Client: How does an antibody grip a surface that mixes greasy patches with charges of both signs? That is the problem at this site on an EthD domain-containing protein from Hypocreomycetidae.

Target: MGTITTTALYPRTEGKKFDIDYYIGRHLPLAEKIWGPLGMKDWSVVAFKDDKAGNKPLYRYKVVSRWTSIDAIKKATTTAEGKAVLDDAVNYTDEVPIVLVGEENWSKSVDLARD

Starting antibody: VH: EVQLVESGGGLIQPGGSLRLSCAASGLLLGFSVLSWVRQAPGKGLEWVSVIYVIGYTDYADSVKGRFTISRDNSKNTLYLQMNSLRAEDTAVYYCARERPYGLSWGQGTLVTVSS VL: DIQMTQSPSSLSASVGDRVTITCQASQDIDNILNWYQQKPGKAPKLLIYDTTHSLTGVPSRFSGSGSGTDFTFTISSLQPEDIATYYCQQEYDGVITFGQGTRLEIK

Backbone model:
């Protein structure tokens, strides 16, 4: 069974905020503390780049987390502490991300260096 | 101030359909676990359905296949689509948001299913 | 589905009495157990969460205890304004279920 992933895509909406410094420095450490023991394996944050013409991307950030199971996500987000992690969103954003749940069934690391 | 306001209740004949709405203010529903809970006249509280932050849903056995919970984040609104209504579905329907400690409740909307 | 069995279904007691209401879960719910008070025509009001924690402003006469599958709600000295129906509620796994309720009346 492949690893379960959550992907959150935060839109770039005029007039809306995303405080990346709070997110990295406060929110994610809180999420690690609460959700790590409950099955969150890791996280990554992608900041999207402008295109070659300097146009802003439609999304600010992609946040990917890997989890032991969908049931783990459900349980983690329904405890008192887990709901407090969700409520912490007020401190970094006033937009709701698009959230996709997936299963990582195909992956390979490609060795770019040749010794 | 967080407020949840249900609407869409009324009198309907058996076999009919009705859609309930729950509009939220003071918070973004997209970061919440949300439920519908009902109470028949003179009876206890009965959980009906839940939608998780990640978009998965669950239903009480008594409503599976007939009721559909959904959320529109752009309108900050939770819905309950009720099809194939029966007399035993007569109840006050509450929108409920899961907090770190317990539920936030709306005022309820009455659904009466009667010939 | 986690079933919650609440007892008694109704109870009469005098002002000043100690009142005890119990709830039994069909499986271990990791102490994710809440207690609500509901007065006629009103939405339920949360009193106790996670088995033992009182919300700010809840009178000290209300308390909760228990673990595993067995939970208790106690009113240490019953007051006239405590006339209500009381419900236990679990949300282990995020699926909410309620006990059948205990209707409390003052003699």

Consultant: It has to cover nonpolar side chains without stranding charged ones. Structures and outcomes here are computed, not measured, with each verdict drawn from scoring a predicted interface. Numbering is sequential along each chain.

At the start, heavy CDR-H1 lies against the target's loop around Val96, and CDR-H2 covers helix and strand residues, including target Ile73 and Val101. CDR-H3 meets target Lys83 and Asp87, and light Glu91 also pairs with that lysine. Each design is compared with the running best, initially this antibody.

Client: What does heavy Ile54→Leu do in CDR-H2?

Consultant: It is predicted to weaken binding greatly. Leucine keeps isoleucine's contact with target Ile73 but trades Val101 for Val99, while heavy Tyr56 and Pro100 lose some packing. Moving the side chain's branch point may shift how the antibody sits.

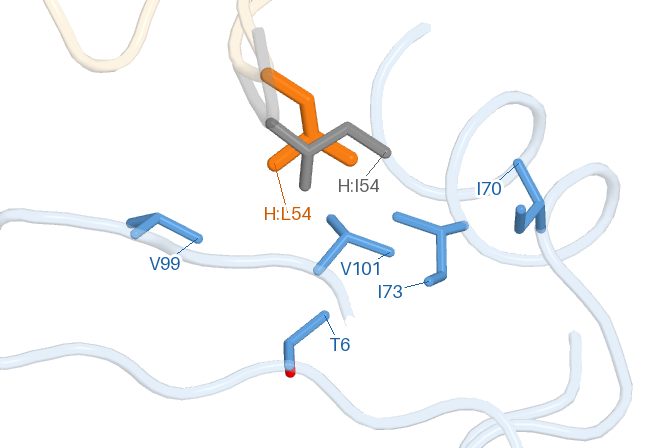
Heavy Ile54→Leu near target Ile73, Val99 and Val101, with the old side chain gray, the new orange and target residues blue. These views use one predicted model apiece and draw its polar contacts as dashes; the text follows the consensus of the predictions, so the two can differ.

Client: And heavy Glu98→Leu, in CDR-H3?

Consultant: That design ranks far worse. Glutamate both lies against target Lys83 and forms a salt bridge with it. Leucine touches Lys83 and target Thr78, but nonpolar contact apparently cannot replace the charge pair.

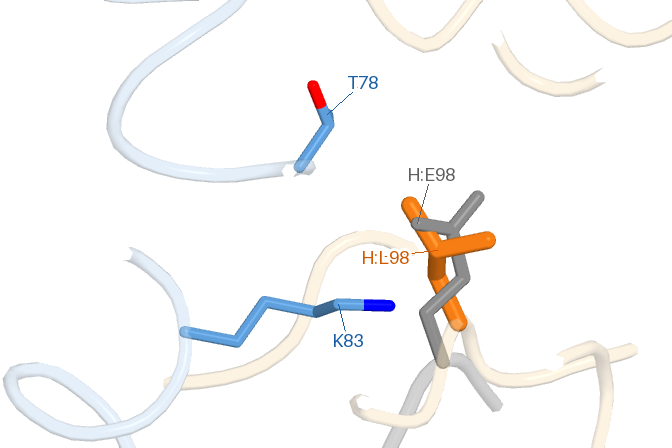
Heavy Glu98→Leu beside target Thr78 and Lys83.

Client: What about heavy Pro100→Asn, in the same loop?

Consultant: It is much less likely to bind, by the model. Proline nestles against target Ala80, Lys83 and Ala84, whereas asparagine only grazes these and Asp87. A rigid nonpolar ring probably suits the alanines better than a flexible amide.

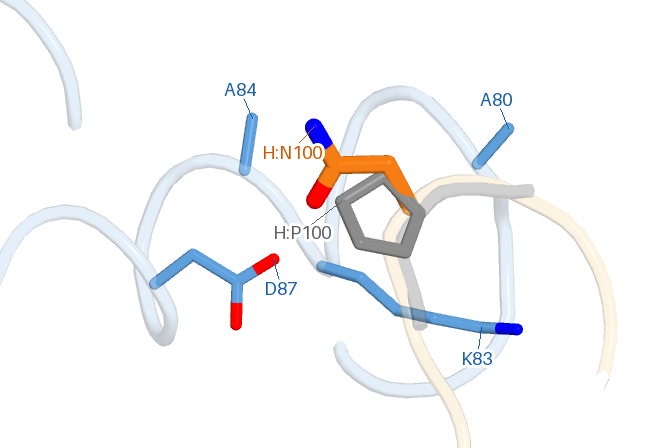
Heavy Pro100→Asn among target Ala80, Lys83, Ala84 and Asp87.

Client: Suppose heavy Tyr52→Arg and Tyr56→Phe come together in CDR-H2?

Consultant: The pair is far inferior by the score. Tyr52 rests on target Lys74 and Thr78, while arginine just brushes Thr78. Position 56 keeps target Ile70 but exchanges Val101 for Lys74, and heavy Pro100 leaves target Lys83. This design alone cannot apportion the loss.

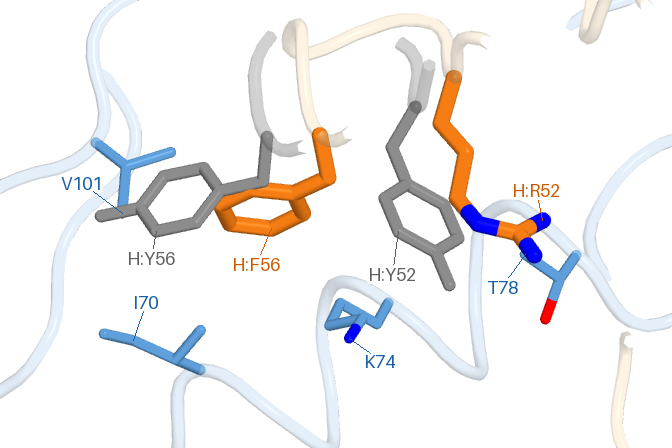
Heavy Tyr52→Arg and Tyr56→Phe with target Ile70, Lys74, Thr78 and Val101.

Client: How does heavy Asp58→Ser fare, further along that loop?

Consultant: It is expected to be a weaker binder. Neither side chain makes lasting contact with the target, so the contacts leave this unexplained.

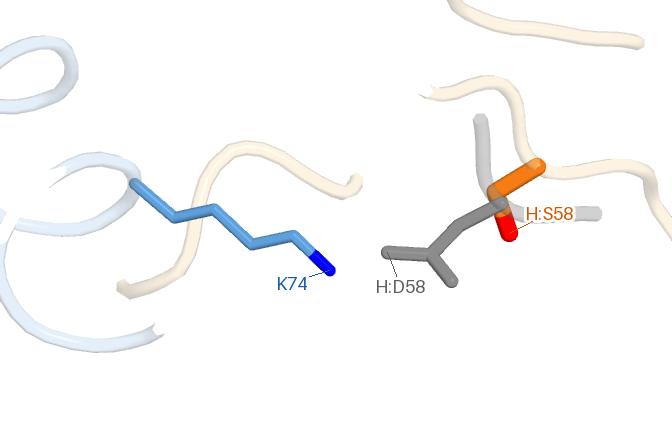
Heavy Asp58→Ser with target Lys74.

Client: What if heavy Ile54→Leu is paired with heavy Arg99→Glu in CDR-H3?

Consultant: Predicted binding weakens sharply. Leu54 adds target Val99 to Ile73 and Val101. Glu99 keeps arginine's backbone hydrogen bond to target Lys83 but brings negative charge near Asp87, and heavy Pro100 loses target Lys83 and Ala84. Leu54 alone also ranks far worse, so repulsion need not be the cause.

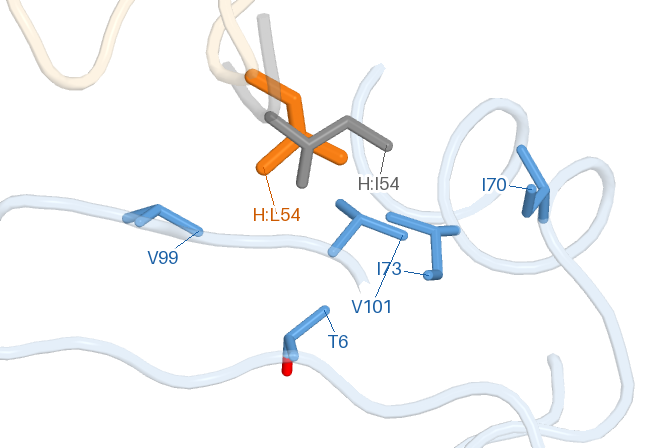
Heavy Ile54→Leu near target Ile73, Val99 and Val101.

Client: And heavy Tyr52→Gln by itself?

Consultant: It ranks worse. Glutamine gives up the ring's packing on target Lys74 and scarcely reaches Thr78, while heavy Pro100 slips off target Lys83 and Ala84. The broad aromatic face seems to matter.

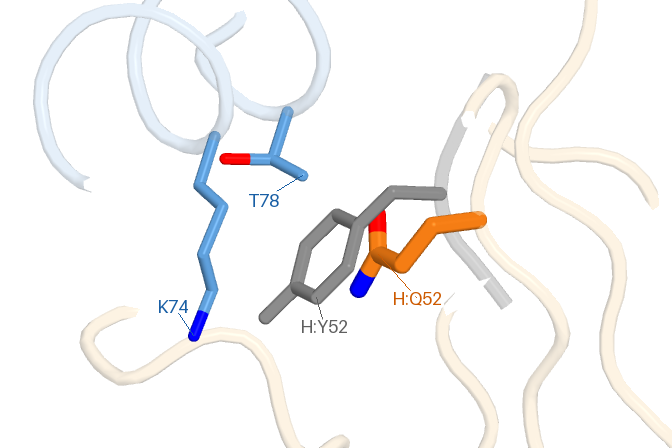
Heavy Tyr52→Gln beside target Lys74 and Thr78.

Client: How about heavy Gly30→Val in CDR-H1, with heavy Ile54→Leu?

Consultant: This design is more likely to bind, by the model, and becomes the running best, carrying both substitutions forward. Glycine hardly meets target Val96, whereas valine covers Val96 and Pro97. Leu54 retains target Ile73 and Val101. Heavy Phe31 and Asn73 release target Val96, and heavy Pro100 releases target Lys83. Since Leu54 alone ranks far worse, Val30 makes the difference, probably by filling space over the nonpolar loop residues.

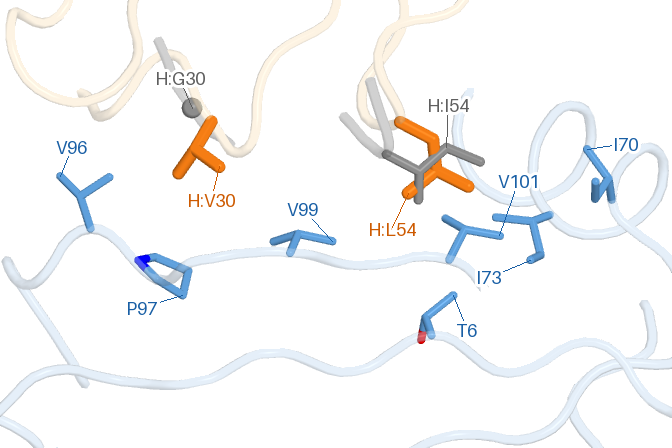
Heavy Gly30→Val and Ile54→Leu with target Ile73, Val96, Pro97 and Val101.

Client: On that background, what does heavy Tyr52→Glu do?

Consultant: It is expected to be a much weaker binder. Tyrosine's packing on target Thr78 disappears, and glutamate only skims Lys74, forming no salt bridge. New contacts from heavy Phe31 to target Leu86 and heavy Val53 to target Thr77 do not compensate. Again, the ring appears hard to replace.

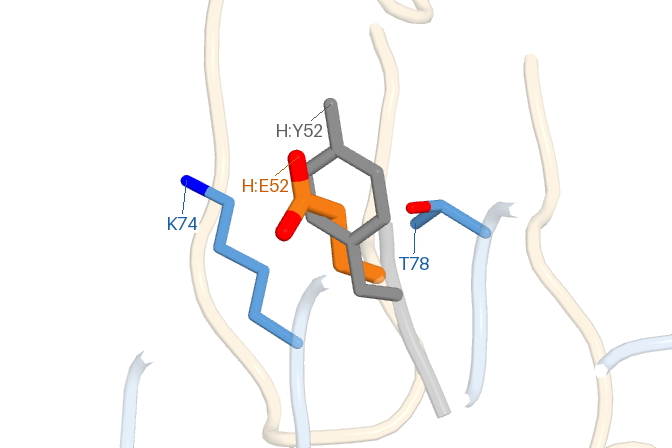
Heavy Tyr52→Glu beside target Lys74 and Thr78.

Client: And heavy Val33→Asn, in CDR-H1?

Consultant: That is predicted to strengthen binding, so Asn33 joins the running best. Valine makes only glancing contact with target Thr77, while asparagine hydrogen-bonds to its backbone, and heavy Val53 also settles against that threonine. The amide plausibly satisfies a polar group that valine cannot.

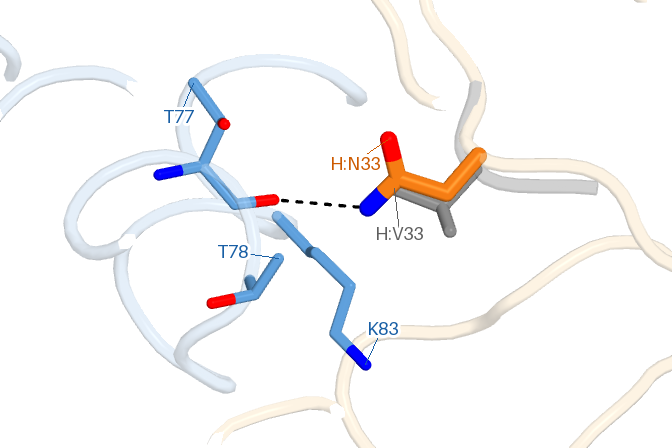
Heavy Val33→Asn near target Thr77, Thr78 and Lys83.

Client: What comes of heavy Leu28→Met in CDR-H1, plus heavy Tyr56→Phe?

Consultant: The design ranks about the same, leaving the running best unchanged. Methionine keeps leucine's contact with target Asp94 and swaps Val96 for Thr93, which heavy Phe31 loses. Phenylalanine, like tyrosine, lies on target Ile70 and Lys74. Both changes seem to preserve comparable packing.

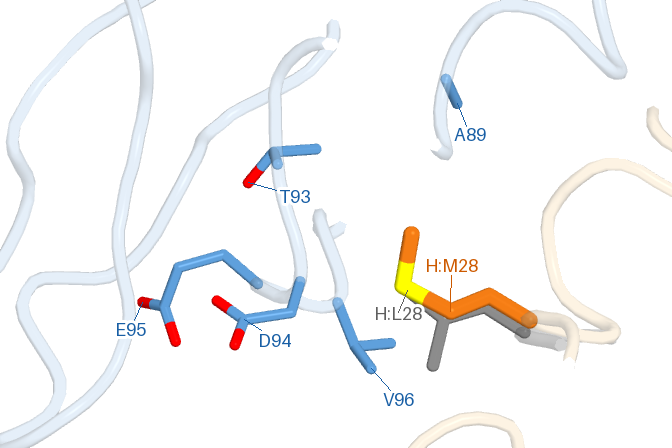
Heavy Leu28→Met near target Thr93, Asp94 and Val96.

Client: And heavy Leu28→Met with heavy Glu98→Leu?

Consultant: It is far inferior by the score. The model cannot place this antibody reliably, so the new contacts are unknown. Leu28's packing on target Asp94 and Val96 is altered or lost, and leucine at 98 cannot form the salt bridge to target Lys83. Earlier designs make that missing charge the likelier cause.

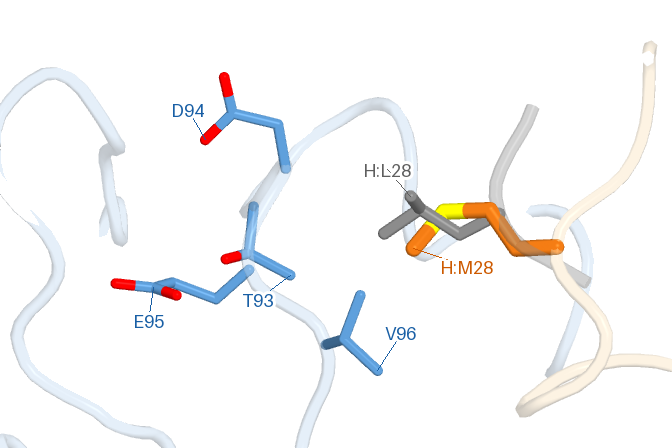
Heavy Leu28→Met with target Thr93, Asp94, Glu95 and Val96.

Client: What about light Asp93→Val, in CDR-L3?

Consultant: Predicted binding is essentially unchanged, and the substitution is not kept. Aspartate only brushes target Lys75 and valine has no consistent contact, suggesting a peripheral position.

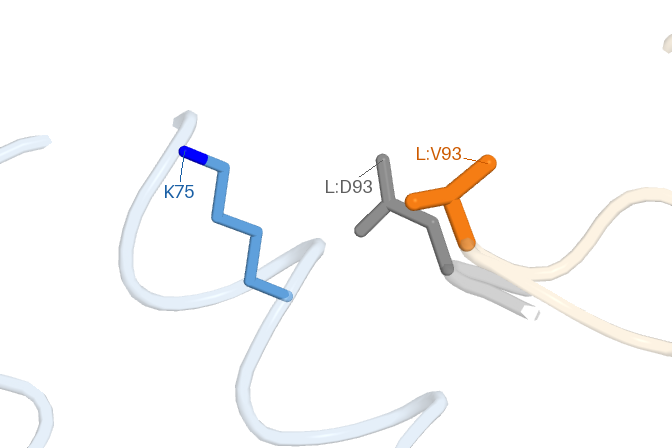
Light Asp93→Val with target Lys75.

Client: How does heavy Glu98→Leu fare alone on the current running best?

Consultant: It is far less likely to bind, by the model. The carboxylate that pairs with target Lys83 is gone, and again no dependable pose emerges. This substitution therefore suffices for a large loss without Met28.

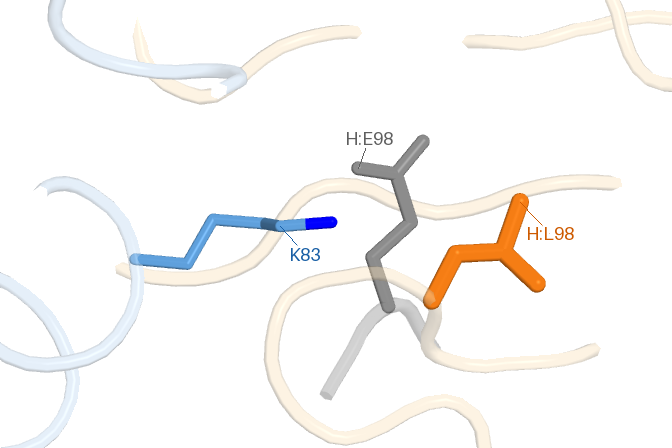
Heavy Glu98→Leu, laid onto the earlier design's pose, beside target Lys83.

Client: And heavy Phe31→Val, in CDR-H1?

Consultant: It ranks much worse. Phenylalanine spans target Ala89, Thr93 and Pro97, whereas valine contacts Leu86 instead. Heavy Leu28, Val30 and Val53 also lose target Asp94, Val96 and Thr77, respectively. The large ring probably seats its neighbours as well as itself.

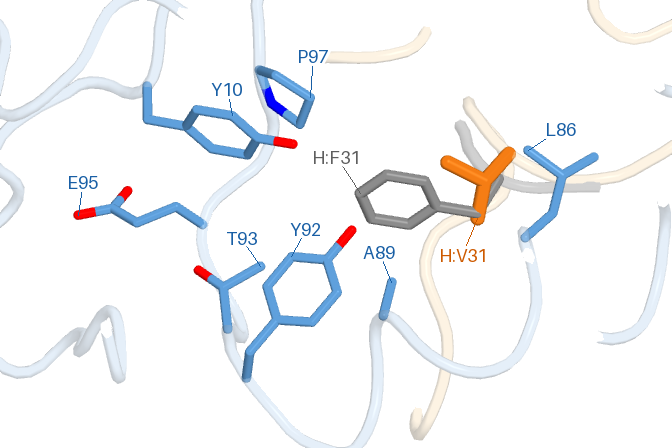
Heavy Phe31→Val among target Leu86, Ala89, Thr93 and Pro97.

Client: What happens with heavy Tyr56→Phe and Arg99→Glu together?

Consultant: They are level with the running best by the score, and neither is kept. The ring at 56 still covers target Ile70 and Lys74. Glu99 retains the hydrogen bond to target Lys83 despite sitting near the like-charged Asp87, presumably because a backbone bond depends little on the side chain.

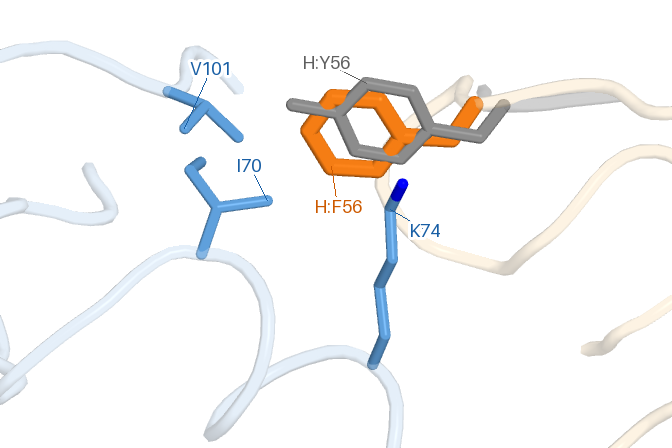
Heavy Tyr56→Phe near target Ile70, Lys74 and Val101.

Client: And heavy Tyr56→Phe alone?

Consultant: It is about as likely to bind, by the model, so tyrosine stays. Phenylalanine holds target Ile70 but not Lys74, and the hydroxyl appears dispensable. This also suggests that Arg52 drives the loss in the earlier pairing with Phe56.

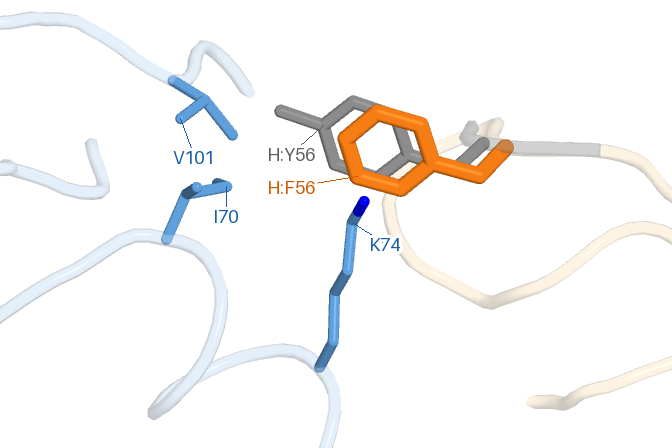
Heavy Tyr56→Phe with target Ile70, Lys74 and Val101.

Client: What does heavy Glu98→Thr do?

Consultant: It is predicted to weaken binding substantially. Short, neutral threonine forms no salt bridge and hardly reaches target Lys83, while heavy Pro100 loses target Ala80. Polarity alone seems no substitute for glutamate's charge and reach.

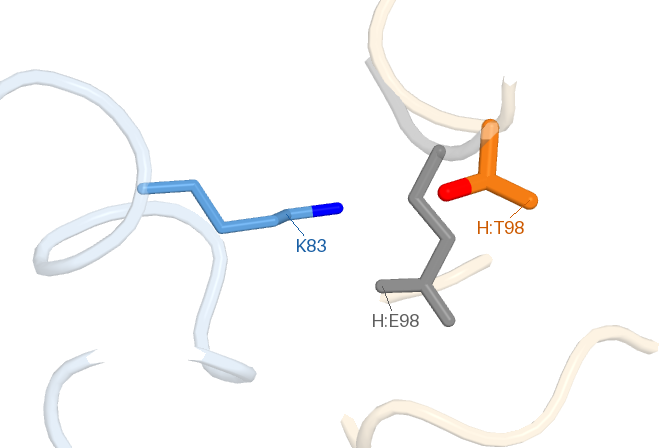
Heavy Glu98→Thr beside target Lys83.

Client: Which design is best overall?

Consultant: The one carrying heavy Gly30→Val, Val33→Asn and Ile54→Leu. It ranks far better than the start, and its predicted interface is confident.

Final antibody: VH: EVQLVESGGGLIQPGGSLRLSCAASGLLLVFSNLSWVRQAPGKGLEWVSVIYVLGYTDYADSVKGRFTISRDNSKNTLYLQMNSLRAEDTAVYYCARERPYGLSWGQGTLVTVSS VL: DIQMTQSPSSLSASVGDRVTITCQASQDIDNILNWYQQKPGKAPKLLIYDTTHSLTGVPSRFSGSGSGTDFTFTISSLQPEDIATYYCQQEYDGVITFGQGTRLEIK

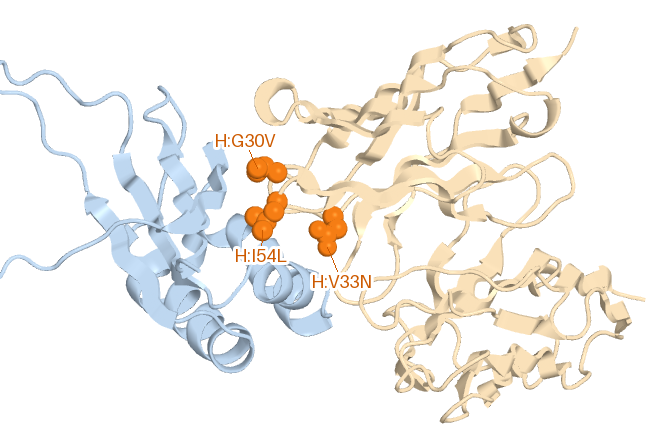
The final complex, with the target pale blue, the binder pale orange and side chains that differ from the start as orange spheres.

Client: So what does this target want from a binder?

Consultant: The predictions favor glutamate at heavy 98 against target Lys83, with proline at heavy 100 on target Ala80 and Ala84. Light Glu91 also pairs with target Lys83, and heavy Arg97 with target Asp87, though neither is varied here.

They favor nonpolar cover for the target's loop, with valine at heavy 30 over Val96 and Pro97, and phenylalanine at heavy 31 reaching Ala89, Thr93 and Pro97. Heavy 33 suits an amide that bonds to target Thr77's backbone, and heavy 52 a tyrosine against target Thr78. Heavy 56 accepts tyrosine or phenylalanine, while heavy 28, heavy 99 and light 93 tolerate the changes tried.

They disfavor neutralizing heavy Glu98, shrinking heavy Phe31, putting flexible polar side chains at heavy 52 or 100, and, for unclear reasons, serine at heavy 58. At heavy 54, which covers target Ile73 and Val101, avoid leucine unless heavy Val30 accompanies it.